# Shaping a nanobody against the arsenical resistance operon repressor

The nanobody studied here covers a patch of the arsenical resistance operon repressor from Actinomycetes where helices lie beside two strands and the loop joining them. All structures and binding effects described below are computed predictions, not measurements.

Target sequence: MSAIAREQSTEGTQAMASGQECCSLSAGPLSSADAERSASMFKALGDPMRLRLLSHVAAQGCESVCACDLTEPLGISQPTVSHHMKRLVEAGLIVREQRGRWAHYSVVPEAFARLRQVLDLR

Starting nanobody: EVQLVESGGGLVQPGRSLTLSCAASGFAFRRYSMGWYRQAPGKQRELVAAVKGGWTDYADSVKGRFTISRDNAKNSIYLQMNSLRPEDTALYYCAREDDDLDEDNDVWGQGTQVTVSS

Folding the sequences together gives this model.
Amino acid sequence: MSAIAREQSTEGTQAMASGQECCSLSAGPLSSADAERSASMFKALGDPMRLRLLSHVAAQGCESVCACDLTEPLGISQPTVSHHMKRLVEAGLIVREQRGRWAHYSVVPEAFARLRQVLDLR
Amino acid sequence: EVQLVESGGGLVQPGRSLTLSCAASGFAFRRYSMGWYRQAPGKQRELVAAVKGGWTDYADSVKGRFTISRDNAKNSIYLQMNSLRPEDTALYYCAREDDDLDEDNDVWGQGTQVTVSS
């Protein structure tokens, strides 16, 4: 009996209890609703040009960015900027505000906090 | 002192081209939306074209015929008017636009007359 206890009592438990093999997702399994919401945001981010556009908006911190400043740095047309920004707005990652003639955009920090939480491994 | 000075107006025949210029001074030109407006006799002043950064906005009646451009080094905007029509006859104004529109602090030039007649 002690020889059988040999294998299960200490050596395996101590080595396995070290916890150095893997991390776990800190927020636990996603609900169906949270998975759908997060998936729509990830889909919107799954385009290289939309990521670049988002980075230009976010580089200004909490201040909004005029759409007029997004065409030249990226070498894309005004309709192309409008198309991509619409995708980001629909996903809830940025908000659009019309200021007179020109649209302005700013990030939604709560959306990014949710995405970080979904991917947070500890 | 903020100043906007238009030039380049004149009398032209239908179907011809004309280029308007507006020289600005007295403010941080690069940061402002700038526009061309026009007013025909007995009508309200209307937008023709506006520009800020790399973006433009055109009145439907001039799309495809008129092109606004901007040269920040010269503190100037331009309006290239192609395929001119008699209904384009108006006094053309250069304007500095207020992006927020909660203030009525537009700056206007004196205007330059464009007349399209056979």
């Amino acid at each position: 009996m002690s020889a059988i206890a040999r294998e299960q009592s200490t050596e395996g438990t101590q080595a396995m209890a070290s916890g150095q093999e893997c991390c776990s997702l800190s927020a636990g399994p996603l609900s169906s609703a949270d998975a759908e919401r997060s998936a729509s945001m990830f889909k919107a981010l799954g385009d290289p040009m939309r990521l670049r556009l988002l980075s230009h908006v976010a580089a200004q911190g909490c201040e909004s960015v005029c759409a007029c400043d997004l065409t030249e740095p990226l070498g894309i047309s005004q309709p192309t900027v409008s198309h991509h920004m619409k995708r980001l707005v629909e996903a809830g990652l940025i908000v659009r505000e019309q200021r007179g003639r020109w649209a302005h955009y700013s990030v939604v920090p709560e959306a990014f906090a949710r995405l970080r939480q979904v991917l947070d491994l500890r | 002192e903020v100043q906007l000075v238009e030039s380049g107006g004149g009398l032209v025949q239908p179907g011809r081209s004309l280029t308007l210029s507006c020289a600005a001074s007295g403010f941080a030109f690069r940061r402002y939306s700038m526009g061309w407006y026009r007013q025909a006799p007995g009508k309200q002043r209307e937008l023709v074209a506006a520009v800020k950064g790399g973006w433009t906005d055109y009145a439907d009646s001039v799309k495809g015929r008129f092109t606004i451009s901007r040269d920040n080094a010269k503190n100037s905007i331009y309006l290239q008017m192609n395929s001119l029509r008699p209904e384009d006859t108006a006094l053309y104004y250069c304007a500095r636009e207020d992006d927020d529109l909660d203030e009525d602090n537009d700056v206007w030039g004196q205007g330059t007359q464009v007349t399209v007649s056979s």

Numbering is sequential along each chain. The target's helices contribute Ala67, Cys68, Thr71, Glu72, Gln78 and Val81, while its strands and loop present Arg99, Gly100, Arg101 and Trp102. Each variant is built on the best design so far and compared with it.

## Around the target's Arg101 and Trp102

D99P replaces a CDR3 aspartate that rests against the target's Trp102. With this change in place, the binder is predicted to bind worse. The variant cannot be placed reliably on the target, but proline may restrict the backbone shape that CDR3 needs.

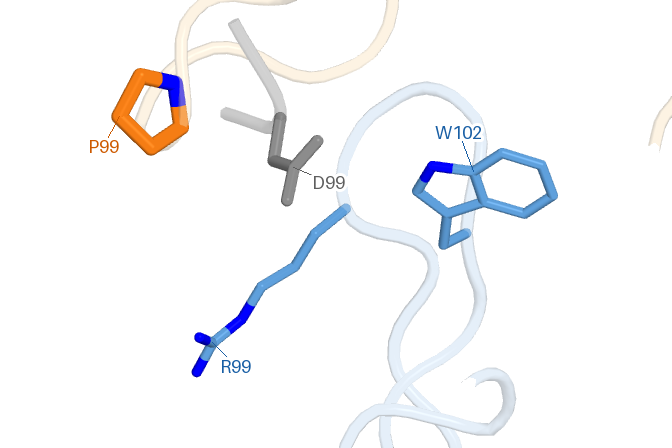
D99P, overlaid on the earlier pose, with the old side chain gray, the new one orange and target Arg99 and Trp102 blue. Dashes in these pictures mark polar contacts in a single prediction; the text goes by what most predictions agree on, which may be fewer bonds.

A50K/D99V changes the same aspartate along with CDR2's Ala50, which touches the target's Arg101. This binder is expected to bind far less avidly than the starting design, and its position is uncertain. A long, positive lysine could crowd and repel the arginine, although the valine may also contribute.

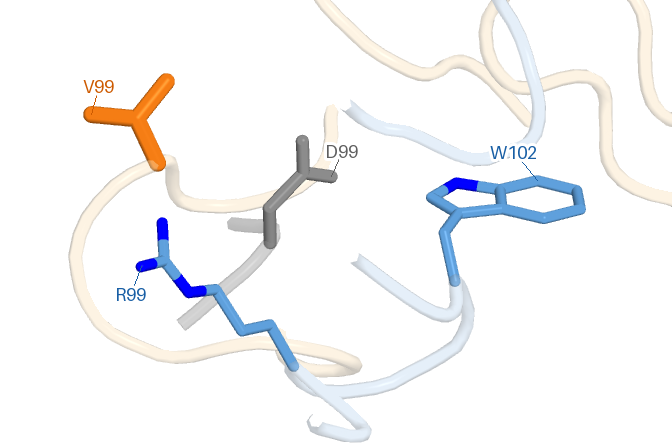
D99V, overlaid on the earlier pose, with target Arg99 and Trp102.

D57E lengthens a CDR2 acid that forms a salt bridge with the target's Arg101 and lies against Trp102. It appears to have essentially no effect on predicted binding and is not kept. Glutamate makes the same contacts, suggesting that either acid can reach the arginine.

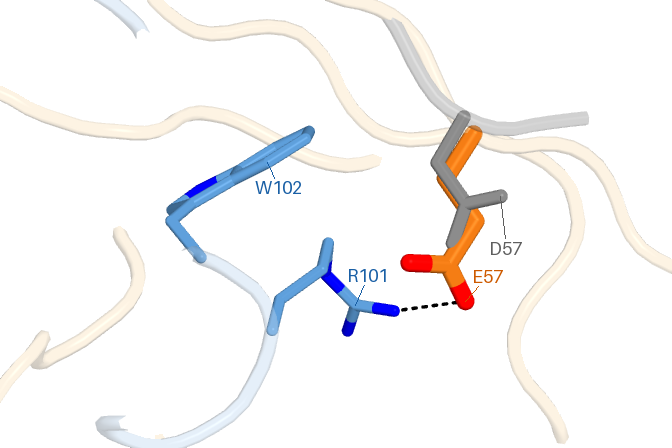
D57E with target Arg101 and Trp102.

## Where CDR2 meets the helices

W55S/D99L alters Asp99 again, together with the binder's Trp55, which contacts target Ala67, Cys68, Thr71, Gln78, Val81 and Trp102. In this binder, the pair reduces predicted binding. No dependable arrangement emerges; serine would probably leave the ring's space empty, but the two changes are not separated.

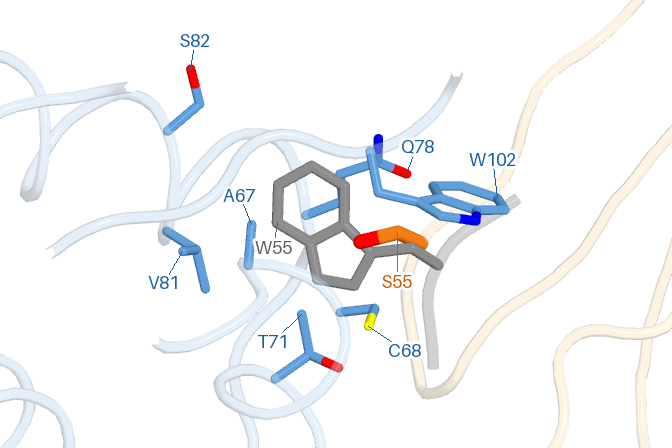
W55S with target Ala67, Cys68, Thr71, Gln78, Val81 and Trp102.

W55F puts a smaller ring among those target residues, where tryptophan also donates a hydrogen bond to the Ala67 backbone. Here, predicted binding gets far better, and the variant becomes the best design so far. Phenylalanine keeps the same neighbours without the hydrogen bond, so the fit of the ring probably matters more than that polar contact.

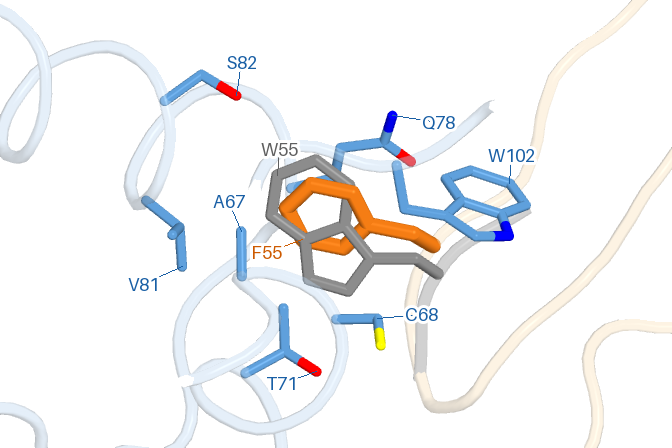
W55F with target Ala67, Cys68, Thr71, Gln78, Val81 and Trp102.

K52L replaces a CDR2 lysine lying against the target's Cys66, Cys68 and Trp102. With leucine in place, modelled binding is far worse, and the binder has no reliable placement. Lysine's slender, flexible chain may fit where a branched one cannot.

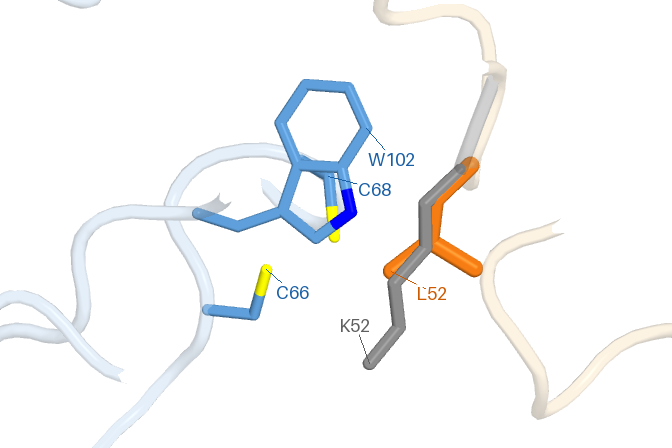
K52L, overlaid on the earlier pose, with target Cys66, Cys68 and Trp102.

R30S/G54M changes CDR1's Arg30, which pairs with the target's Glu72, and CDR2's Gly54, whose backbone hydrogen-bonds to that of target Cys68. The variant is predicted to bind far less avidly than the best design so far. Its contacts are uncertain, but losing the salt bridge, adding bulk at a close backbone approach, or both could be responsible.

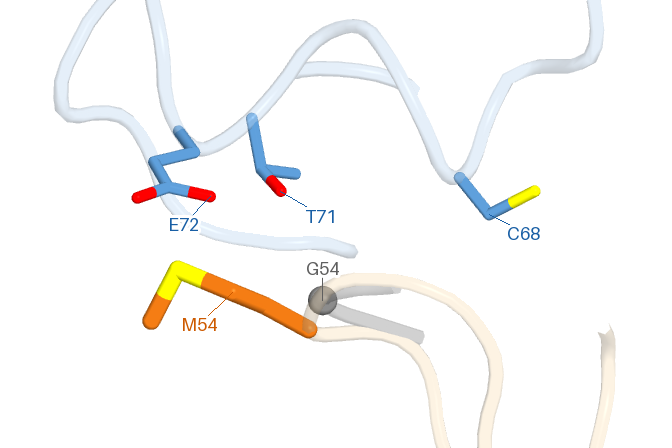
G54M with target Cys68, Thr71 and Glu72.

## Acidic side chains beside the target's loop

D57E/D99E lengthens two binder acids: Asp57, paired with the target's Arg101, and Asp99, which now only grazes target Arg99, Gly100 and Trp102. The pair appears to improve predicted binding, and both changes are carried forward. Glu57 keeps the earlier contacts, while Glu99 forms a hydrogen bond to target Gly100, backbone to backbone. The earlier neutral result for D57E points toward Glu99 as the cause, but that comparison preceded W55F, so a joint effect remains possible.

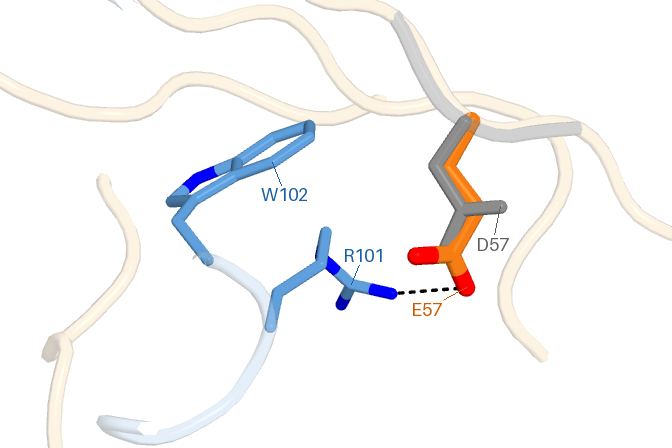
D57E with target Arg101 and Trp102.

## CDR2 and its neighbours

R30H/G54N changes the binder's Arg30, now only brushing target Glu72, and Gly54, still bonded to the target's Cys68 backbone. With these changes in place, the binder is expected to bind far worse. His30 makes no lasting contact, and Asn54 hydrogen-bonds to target Thr71 instead of Cys68. The new bond may be a poor substitute, though neither position is tested alone.

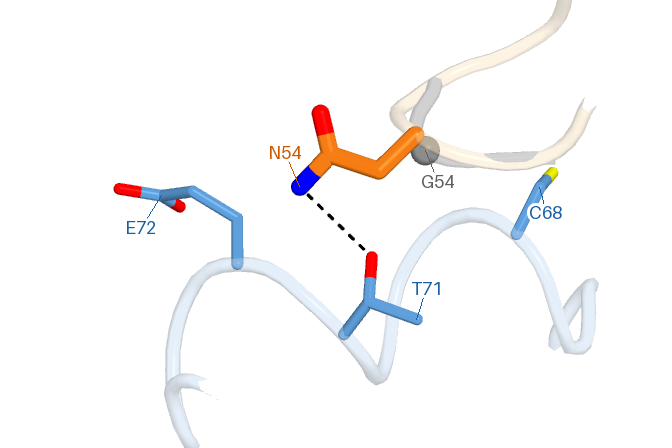
G54N with target Cys68, Thr71 and Glu72.

K52N puts a short amide in place of the lysine resting on target Cys66, Cys68 and Trp102. By prediction, this binder should bind far less avidly, and it finds no convincing position. Since polar and hydrophobic replacements both do poorly, lysine's reach or charge probably matters.

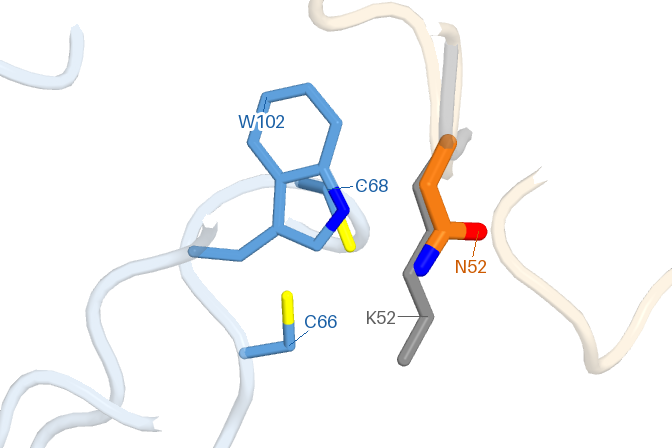
K52N, overlaid on the earlier pose, with target Cys66, Cys68 and Trp102.

V51T/E97D alters CDR2's Val51, at the edge of contact with target Trp102, and CDR3's Glu97, which forms a salt bridge with target Arg101. Together they appear to impair modelled binding. Both the light touch and the salt bridge persist, so the contacts do not explain the decline.

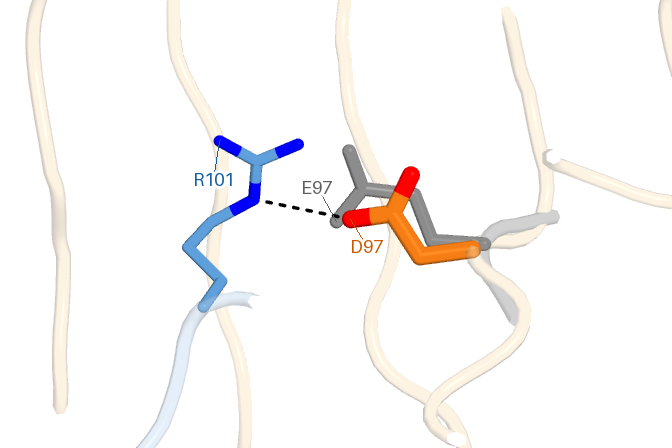
E97D with target Arg101.

F55A removes the binder's ring from among target Ala67, Cys68, Thr71, Gln78, Val81 and Trp102. In this binder, the change sharply reduces predicted binding. Alanine reaches only Cys68, Gln78 and Trp102, and the binder's Ala50 and Glu57 also lose touch with Trp102. The ring seems both to fill this hollow and to help seat the rest of CDR2.

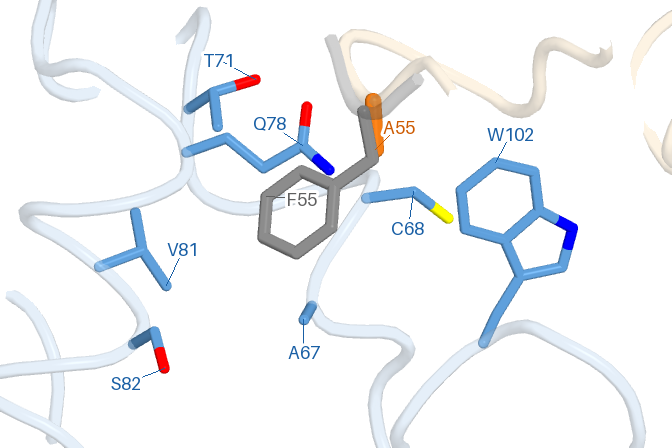
F55A with target Ala67, Cys68, Thr71, Gln78, Val81 and Trp102.

## Along CDR3

D106I replaces a binder aspartate that has no persistent contact with the target. For this variant, computed binding gets better, and the change is kept. Ile106 makes no stable contact either, but the binder's Glu99 now lies against target Arg99 and forms a salt bridge with it. The benefit is probably indirect, perhaps through a shift in CDR3's preferred shape.

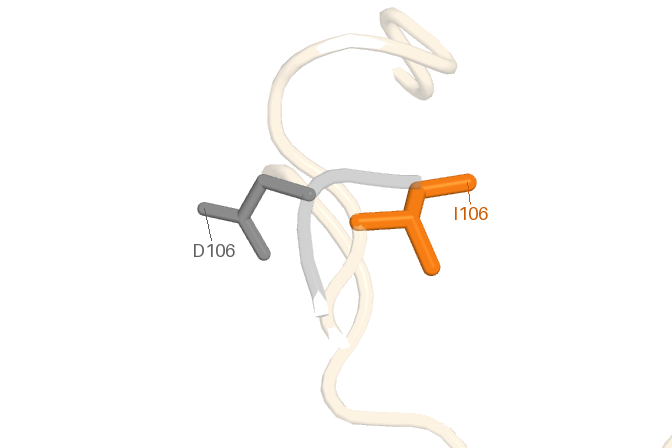
D106I, with no target residue near enough to draw.

L101W enlarges the binder's Leu101, which sits against the target's Gly100 and Arg101. With tryptophan in place, the binder is predicted to bind worse. The new side chain does not stay in contact with the target, suggesting that it is too bulky to settle against this loop as leucine does.

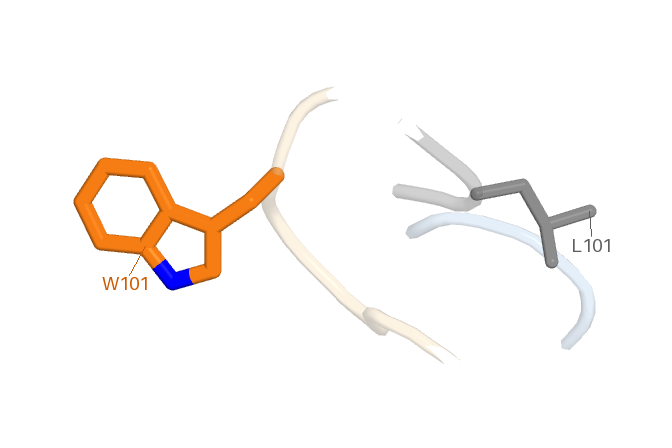
L101W, with the old binder overlaid on the new pose and no target residue near enough to draw.

## Facing the target's Trp102 and Cys68

A50Q extends the binder's Ala50, which touches target Arg101 and Trp102. This variant is expected to bind far less avidly than the best design so far. Its placement is unresolved, but a space suited to a methyl group probably cannot hold glutamine.

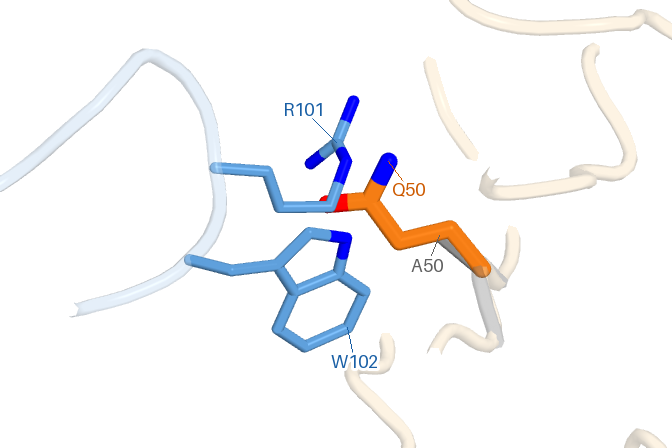
A50Q, overlaid on the earlier pose, with target Arg101 and Trp102.

S33Y/A50F changes that alanine along with CDR1's Ser33, which touches and hydrogen-bonds to the target's Trp102. The pair appears to impair predicted binding severely, leaving no trustworthy arrangement. Neither ring can be singled out, but crowding would fit every larger residue tried at position 50.

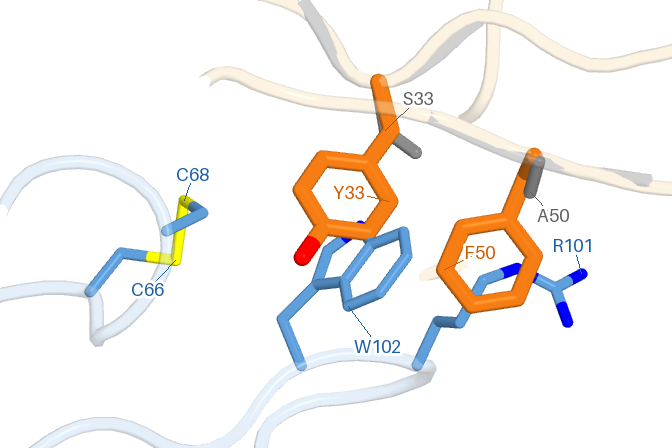
S33Y/A50F, overlaid on the earlier pose, with target Cys66, Cys68, Arg101 and Trp102.

V51F enlarges the binder's Val51, which only skims target Trp102. In this binder, it greatly reduces computed binding, and the new contacts cannot be assigned. This position usually points into the nanobody's core, so a ring might distort the base of CDR2.

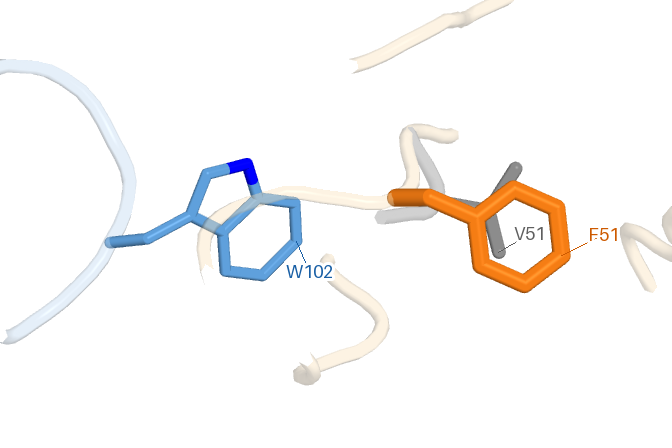
V51F, overlaid on the earlier pose, with target Trp102.

G53W adds a large ring to a CDR2 glycine in faint contact with target Cys68. Here, predicted binding gets far worse. Trp53 lies against target Cys68, Asp69 and Glu72 and hydrogen-bonds to Asp69, while the binder's Glu99 and Asp100 gain contacts with target His104 and Arg99, respectively. However, the binder's Gly54 trades its backbone bond with target Cys68 for one to Thr71. Added contacts apparently cannot compensate for disturbing the way CDR2 sits.

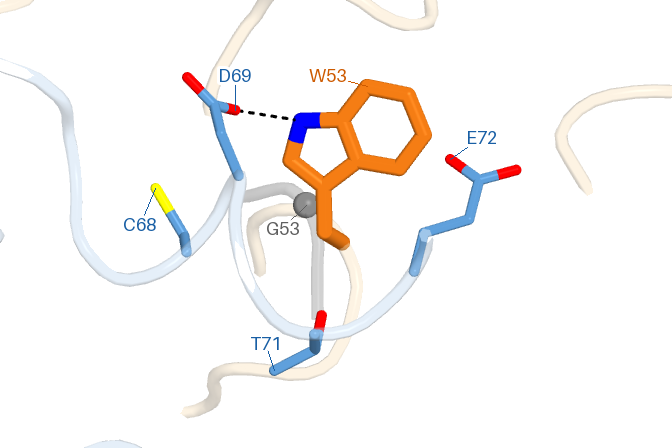
G53W with target Cys68, Asp69, Thr71 and Glu72.

## The interface as a whole

The best design overall carries W55F/D57E/D99E/D106I. It is predicted to bind far better than the starting nanobody, and its interface is modelled with confidence.

Final sequence: EVQLVESGGGLVQPGRSLTLSCAASGFAFRRYSMGWYRQAPGKQRELVAAVKGGFTEYADSVKGRFTISRDNAKNSIYLQMNSLRPEDTALYYCAREDEDLDEDNIVWGQGTQVTVSS

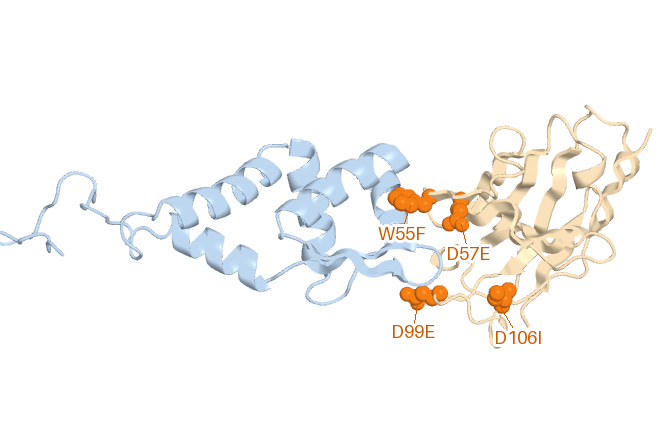
The final complex, with the target pale blue, the binder pale orange and side chains that differ from the start as orange spheres.

Against the target's helices, the predictions favor a compact aromatic ring at binder position 55, with phenylalanine well ahead of tryptophan or alanine. They also favor keeping the binder's long Lys52, its Val51 and its Gly53. Gly54 and Arg30, tested only together, supply a backbone bond to target Cys68 and a salt bridge to target Glu72.

Around the target's Arg101 and Trp102, the favored binder has small side chains, Ser33 and Ala50, and a medium-sized hydrophobic Leu101 against the loop. Its framework residues Tyr37 and Leu47 also contact Arg101 but are never varied. Acids complement the target's positive charges: the binder's Glu57 and Glu97 pair with Arg101, and its Glu99 and Asp100 with Arg99. Away from the contact surface, isoleucine is preferred to aspartate at binder position 106.

The predictions argue against adding bulk at binder positions 50, 51, 53 and 101, shortening Lys52, removing the ring at 55 or placing proline at 99. They favor a closely fitted CDR2, with acidic side chains within reach of the target's arginines.